# Antibody Fv design against a peptidase S24/S26A/S26B/S26C domain-containing protein

Target sequence: MARGDRVLGWFPVRRVRVRGPSMAPTLADGDVVVVRRSRMPAAGDVVLVRWTSRPGQLSVKRAVRPVDGGWFVLGDNEFGSTDSRELGPAEVLGVVPWRLWPRPRRLPARTPR

Starting Fv, numbered sequentially along each chain: VH: QVQLVQSGAEVKKPGSSVKVSCKASGGTSNNLDISWVRQAPGQGLEWMGWIISELGKTNYAQKFQGRVIITADESSNTAYMELNSLKSEDTAVYYCAKFEFPTKKKKGKKPFPRSVIWGQGTMVTVSS VL: DIVLTQTPLSLPVSLGDQASISCRSSQSLLHSNGNTRLHWYLQKPGQSPKLLIYKASNRASGVPDRFSGSGSGTDFTLKISRVEAEDLGVYFCSQGPGLTGTTFGAGTKLELK

Predicted complex (target, then binder):
């Protein structure tokens, strides 16, 4: 992780608020999720990422496959997501196993139908 | 560097089905994230659907919902588009298309290229 | 559903002319993150479409700098500063996720007078 970036710096687990519609229906705008620091997700994991092409922008996406420079990631809302199809590889900062708010729920390892 | 090679032209009767193949070769990854677009003679392009093969996820344009089936066979690196209950207005050239995302980048080079790879097209003619 | 309306449908030119092609969207294409999902393609007779401009104003790989795209919101323009013979064909605007898009304009045929 970047040393000057404090998103997941010293803490192994953090809460993150979801912004935008990109992970609908899995996650909605305003949902609060748990992020566990990890650079090694599995395909299908929900992940917190940083974009090389847009430094300082963080996103919650679904990991699809490793690529040169990070991971190819997609939003579950295929039409409402700006993701690797447009931004290229993303650096995975952590995995997102749970939504905490509005109601605690384990997140599925693949996109809902 | 990636190439998409589609199956040959087909002539079909109304009410039948067609299955067009799109084989990917020459790329640095085995993904089959394929979009399908058709073009009726003398007309514009019409998106039909796509598949994200590693997630097993498809999305179909509303117009084709219930008639189109898009699949992928990773062992043969081939995607398929099947269109059922053919009508004369389904006469078109059918294209597959792919965003190529290299698995390795050259150090010190500009960011990964922005391009879309298209198959050569498959003419499907539906006539009685 | 989003409708893209191109004007003109036919644009006769002489070589060396400046050409300008318009694409109007029935809805704003400005995404909440500032991303604009409007792309331009050229299709020459008997060929597959070729990406020229992505995200309103960015030239695709290998596209000459005489091509430029502009606009935001609902009104977009493709300009060719000096038409060459290789530029003749049908130009489509496209909108949607990825660079192929999911909605296409009807096309503008650039042809010699």
């Amino acid at each position: 992780m970047a040393r000057g970036d404090r998103v997941l710096g010293w803490f192994p687990v953090r809460r993150v608020r979801v912004r935008g519609p990109s992970m609908a229906p899995t996650l909605a705008d305003g949902d609060v999720v748990v992020v566990r620091r990890s650079r090694m997700p599995a395909a299908g994991d929900v992940v917190l990422v940083r974009w090389t092409s847009r430094p300082g922008q963080l996103s919650v996406k679904r990991a699809v496959r490793p690529v040169d420079g990070g991971w190819f990631v997609l939003g579950d809302n295929e039409f409402g997501s700006t993701d690797s199809r447009e931004l290229g590889p993303a650096e995975v900062l952590g995995v997102v196993p749970w939504r905490l708010w509005p109601r605690p729920r384990r997140l599925p390892a693949r996109t809902p139908r | 560097q990636v190439q998409l090679v589609q199956s040959g032209a087909e002539v079909k009767k109304p009410g039948s089905s067609v299955k067009v193949s799109c084989k990917a070769s020459g790329g640095t990854s085995n993904n089959l994230d394929i979009s399908w677009v058709r073009q009726a003679p003398g007309q514009g392009l019409e998106w039909m659907g796509w598949i994200i093969s590693e997630l097993g996820k498809t999305n179909y344009a509303q117009k084709f919902q219930g008639r189109v089936i898009i699949t992928a066979d990773e062992s043969s690196n081939t995607a398929y588009m099947e269109l059922n209950s053919l009508k004369s207005e389904d006469t078109a050239v059918y294209y597959c298309a792919k965003f190529e995302f290299p698995t390795k980048k050259k150090k010190g080079k500009k960011p990964f290229p922005r391009s879309v790879i298209w198959g050569q097209g498959t003419m499907v003619t539906v006539s009685s | 559903d989003i409708v893209l309306t191109q004007t003109p449908l036919s644009l006769p030119v002489s070589l060396g002319d400046q050409a300008s092609i318009s694409c109007r969207s029935s809805q704003s294409l400005l995404h909440s993150n500032g991303n604009t999902r409007l792309h331009w393609y050229l299709q020459k007779p008997g060929q597959s479409p070729k990406l020229l401009i992505y995200k309103a104003s960015n030239r695709a790989s290998g596209v000459p700098d005489r091509f430029s795209g502009s606009g935001s919101g609902t009104d977009f323009t493709l300009k060719i500063s000096r038409v060459e013979a290789e530029d003749l064909g049908v130009y489509f605007c496209s909108q949607g996720p990825g660079l192929t898009g999911t909605t296409f304009g009807a096309g503008t045929k650039l042809e010699l007078k």

All structures and binding outcomes here came from computation, and none was measured.

## Heavy-chain loops around target R65 and E78

The first step paired heavy D33N with light T102S, and the calculation disfavored it against the starting design. Heavy D33 had formed a salt bridge with target R65, and light T102 had rested against target F79. The variant could not be placed reliably, but losing the charge opposite R65 was a plausible cause.

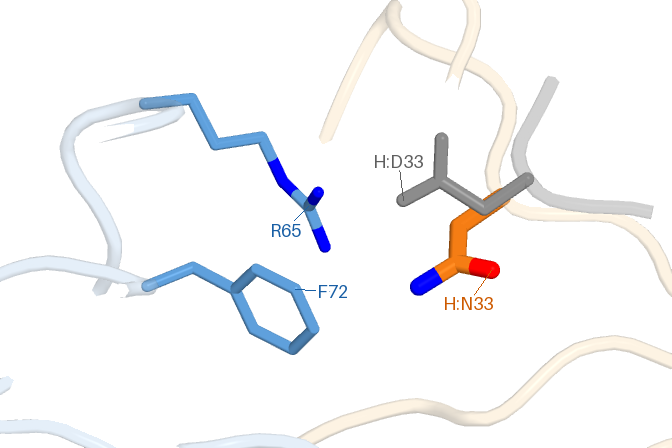
Heavy D33N beside target R65 and F72, with the old side chain gray, the new one orange and target residues blue. Here and below, any dashes link polar atoms that lie close in one sampled model; a bond that most other predictions lack is treated as absent in the text.

Heavy K57R was predicted to bind better and became the running best. The lysine had made a salt bridge with target E78 and a hydrogen bond to the D76 backbone. Arginine formed salt bridges with both acids and bonded to the target G75 backbone. Its broad guanidinium group probably suited this acidic loop by reaching several acceptors at once.

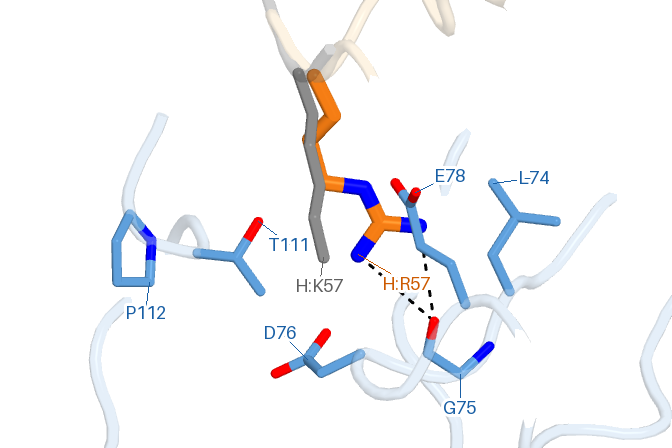
Heavy K57R with target G75, D76 and E78.

Combining heavy D33G, heavy L55I and light N35K had a strongly negative predicted effect. Heavy D33 again lost the charge that paired with target R65, while heavy L55 had lain against target R62 and V64, and light N35 had been peripheral. Without a dependable model of the complex, the blame could not be divided.

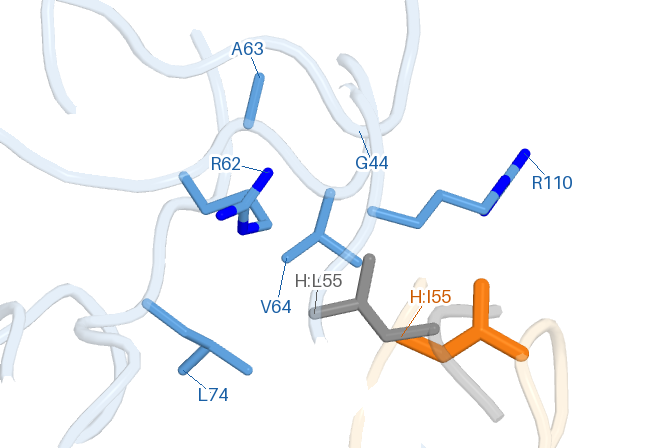
Heavy L55I, laid onto the earlier design's pose, near target R62 and V64.

The calculation also disfavored heavy N31L and K105H with light T102D. The original residues had touched target R65, D68 and F79, respectively, and the variant's placement was uncertain. Weakening a positive charge beside D68 or putting an acid against the F79 ring could each have been costly.

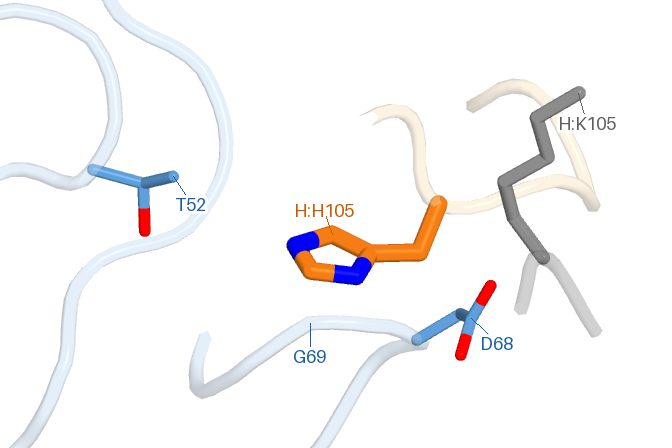
Heavy K105H near target D68.

## The rim around target R85 and E86

Heavy F99Y and F112L with light L99A were predicted to bind much worse. Heavy F99 and light L99 had only grazed target R85, and heavy F112 had no consistent partner in the running best. The variant had no trustworthy binding geometry, and those sparse contacts did not explain the loss.

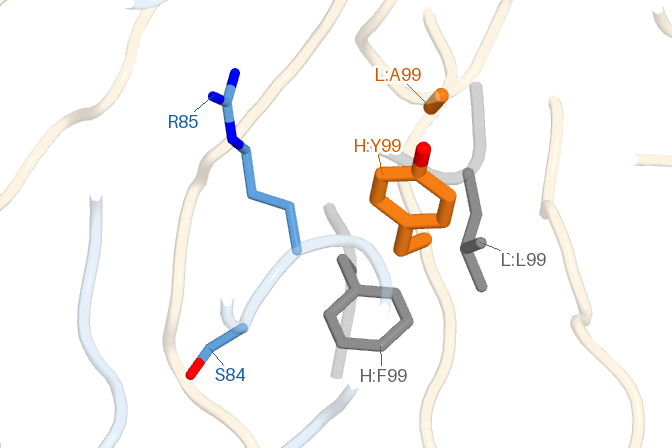
Heavy F99Y and light L99A near target S84 and R85.

Heavy E54F with light N33H left predicted binding about the same. Phenylalanine gave up the salt bridge to target R65 but spread onto A43 and P112. Histidine kept a backbone hydrogen bond to target R54 and added contacts with Q57 and L87. Gains and losses may have cancelled, and neither change was kept.

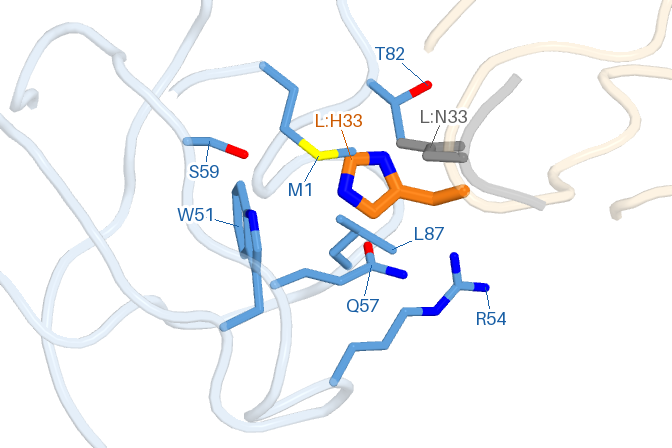
Light N33H among target R54, Q57, T82 and L87.

A step containing heavy T58N, heavy F99Y and light R37N was strongly disfavored by the calculation. Light R37 had formed a salt bridge with target E86 and hydrogen bonds to the F79 and S81 backbone, a reach and charge that asparagine lacks. The two heavy residues had barely met the target. No reliable complex emerged, and since F99Y had already appeared in a large loss, R37N could not be singled out.

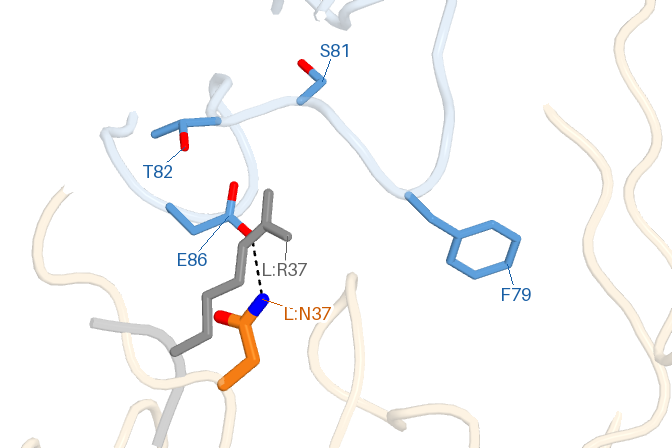
Light R37N with target F79, S81 and E86.

## The face from target V64 to P89

For heavy N31S, D33E and E54V together, the predicted effect was positive, and all were carried forward. Heavy E33 kept the salt bridge to target R65, and its longer side chain also lay against V64 and R65. Heavy V54 gave up its predecessor's salt bridge and sat on target A43 and V64, while heavy S31 made only faint contact. This suggested that one well-placed acid sufficed for R65, leaving heavy position 54 free to cover nonpolar surface.

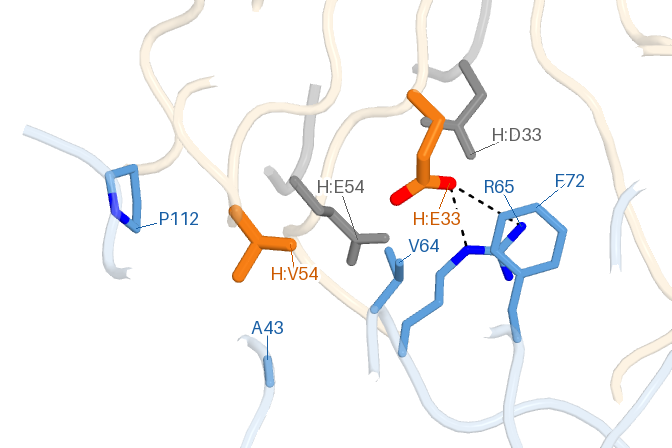
Heavy E54V and D33E with target A43, V64 and R65.

Heavy F99M with light G98A made no appreciable difference to the prediction and was set aside. Heavy F99 had by then been touching target F72, with a backbone hydrogen bond to R65. Methionine leaned on target R85 instead, as did the new alanine, apparently an even trade.

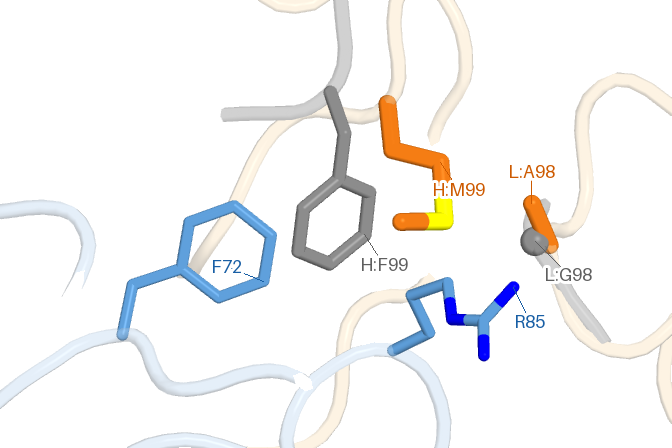
Heavy F99M and light G98A with target F72 and R85.

The calculation favored heavy I52V and F112W with light N35L, giving a new running best. Valine kept the contact with target L74 and added V64. Tryptophan reached target P89, whereas phenylalanine had only brushed target S53. Leucine stayed against target E86. Better nonpolar fit, including an aromatic ring against proline, was a likely explanation, though no change was tested alone.

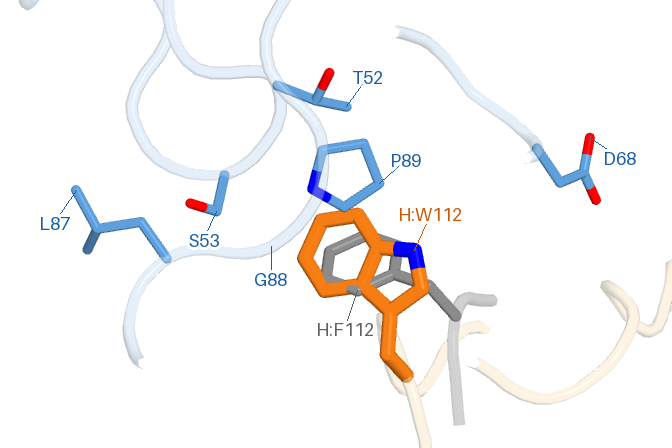
Heavy F112W near target S53, D68 and P89.

Heavy S31G with L55F was predicted to bind worse. Glycine lost serine's contact with target R65. Phenylalanine left target R62, kept R110 and spread over G44, V64, T111 and P112. Meanwhile, heavy E33 switched its salt bridge from target R65 to R85, so the wider contact may have come at the price of a shifted interface.

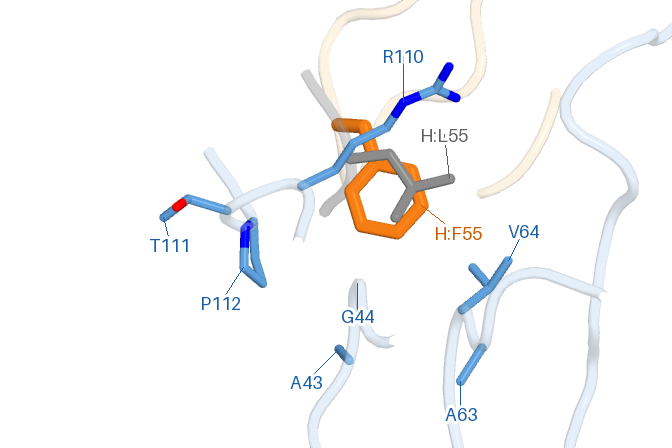
Heavy L55F among target G44, V64, R110, T111 and P112.

The predicted effect of heavy L55P with F101H was large and negative. Proline made little contact where leucine had met target R62 and R110. Histidine still touched target V67 and F72 but lost G88 and P89, and heavy W50 and V52 lost nonpolar contacts too. Proline may have distorted its loop, and a smaller, polar ring probably suited the hydrophobic patch less well.

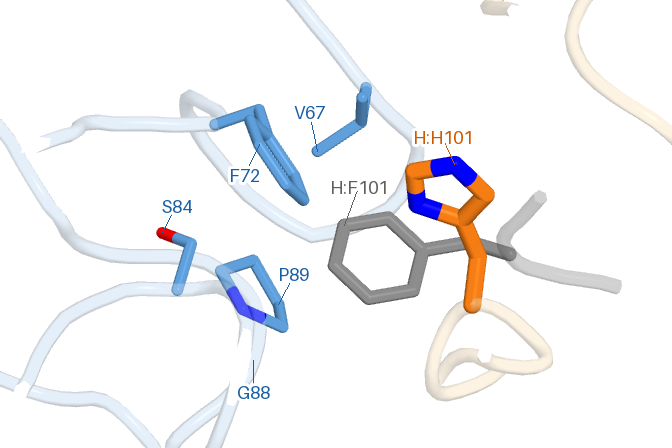
Heavy F101H with target V67, F72, G88 and P89.

## The light-chain side and the edge of heavy CDR2

Heavy N59M with light N33L was neutral in the calculation and was not kept. Methionine extended the contact with target E78 to F79. Leucine traded a hydrogen bond to target T82 for a backbone bond to R54 and contact with Q57, T82 and L87. As with histidine earlier, a larger residue at light position 33 brought no evident benefit.

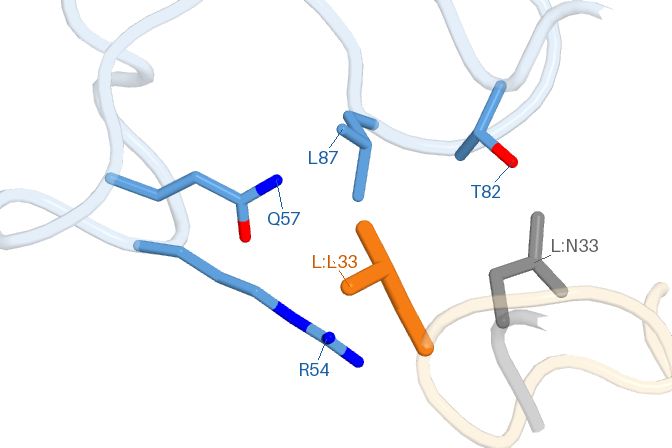
Light N33L among target R54, Q57, T82 and L87.

Light N33S with G101N was predicted to bind better, and both joined the running best. Serine stayed against target T82 and exchanged the hydrogen bond there for a backbone bond to R54. Light G101 had lacked a stable partner, but asparagine bonded to target E78 and lay against F79, while neighboring light T100 gained a hydrogen bond to target R85. The R54 bond had also appeared in neutral steps, so the new light CDR3 contacts were the likelier, though unproven, source of the gain.

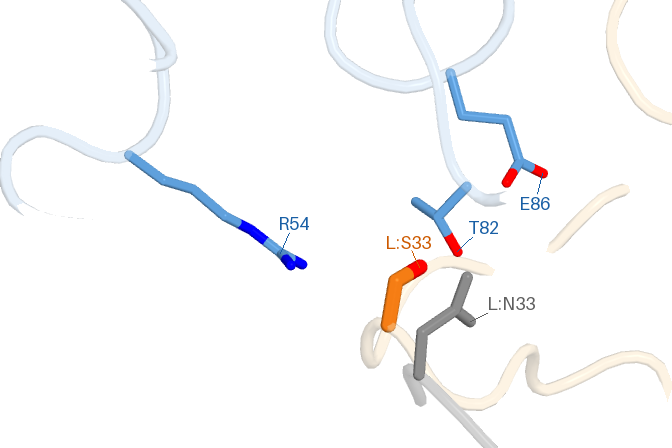
Light N33S with target R54, T82 and E86.

Heavy S53W left the prediction essentially unchanged and was dropped. Tryptophan rested on target P112, which serine had only skimmed. Covering this residue near the end of the target chain seemed to add little.

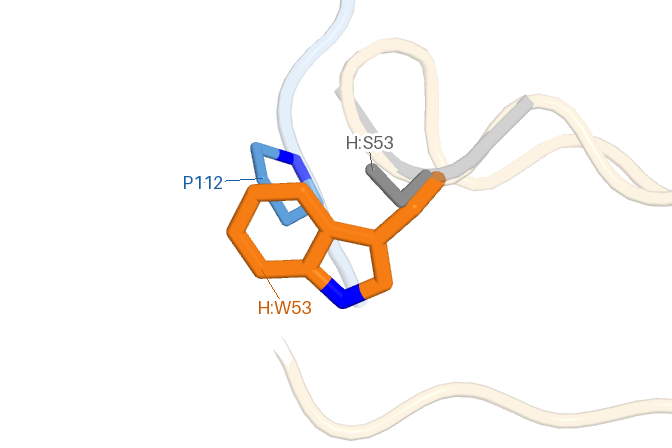
Heavy S53W beside target P112.

With light K55R, predicted binding again stayed about level, and lysine was retained. Its hydrogen bond to the target E86 backbone gave way to a glancing contact, suggesting that the bond mattered little.

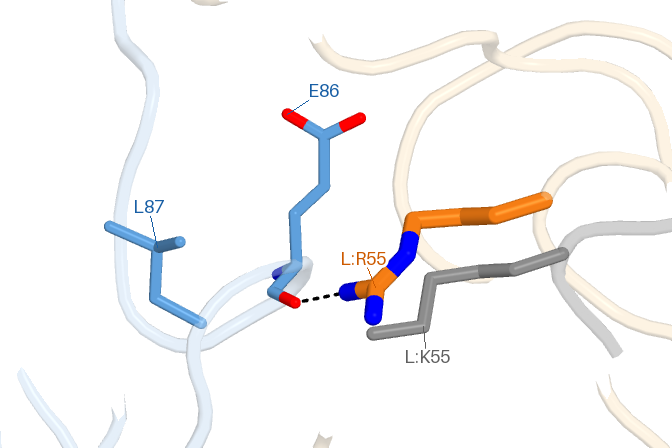
Light K55R near target E86 and L87.

## The whole interface

The best design overall came from the light N33S and G101N step. It also carried heavy N31S, D33E, I52V, E54V, K57R and F112W, and light N35L. It was predicted to bind far better than the start, with a confidently modelled interface.

Final Fv: VH: QVQLVQSGAEVKKPGSSVKVSCKASGGTSNSLEISWVRQAPGQGLEWMGWIVSVLGRTNYAQKFQGRVIITADESSNTAYMELNSLKSEDTAVYYCAKFEFPTKKKKGKKPWPRSVIWGQGTMVTVSS VL: DIVLTQTPLSLPVSLGDQASISCRSSQSLLHSSGLTRLHWYLQKPGQSPKLLIYKASNRASGVPDRFSGSGSGTDFTLKISRVEAEDLGVYFCSQGPGLTNTTFGAGTKLELK

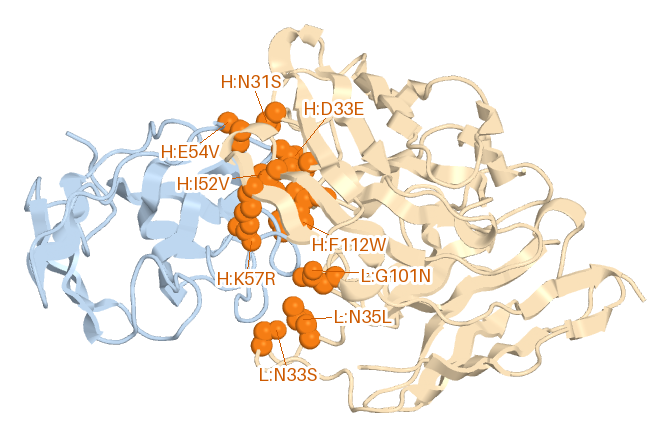
The final complex, with the target pale blue, the binder pale orange and side chains that differ from the start as orange spheres.

The predictions favored matching the target's charges with an acid at heavy 33 for R65, arginine at heavy 57 for the loop around E78, and arginine at light 37 for E86. Of these, only heavy K57R was tested alone. In the favored design, heavy W50, heavy N59 and light N101 also hydrogen-bonded to target E78, and light T100 to target R85.

For the nonpolar surfaces, the predictions favored valines at heavy 52 and 54 over target A43, V64 and L74, and leucine at heavy 55 against target R62 and R110. They also favored phenylalanine at heavy 101 on target V67 and F72, tryptophan at heavy 112 on target P89, and leucine at light 35 beside target E86 and L87.

The calculation disfavored every combination that removed the charge at heavy 33 or light 37, replaced heavy L55 or light T102, or introduced heavy F99Y or F101H, making these the changes to avoid first. Extra bulk at heavy 53 or light 33 came with more contact but no predicted gain.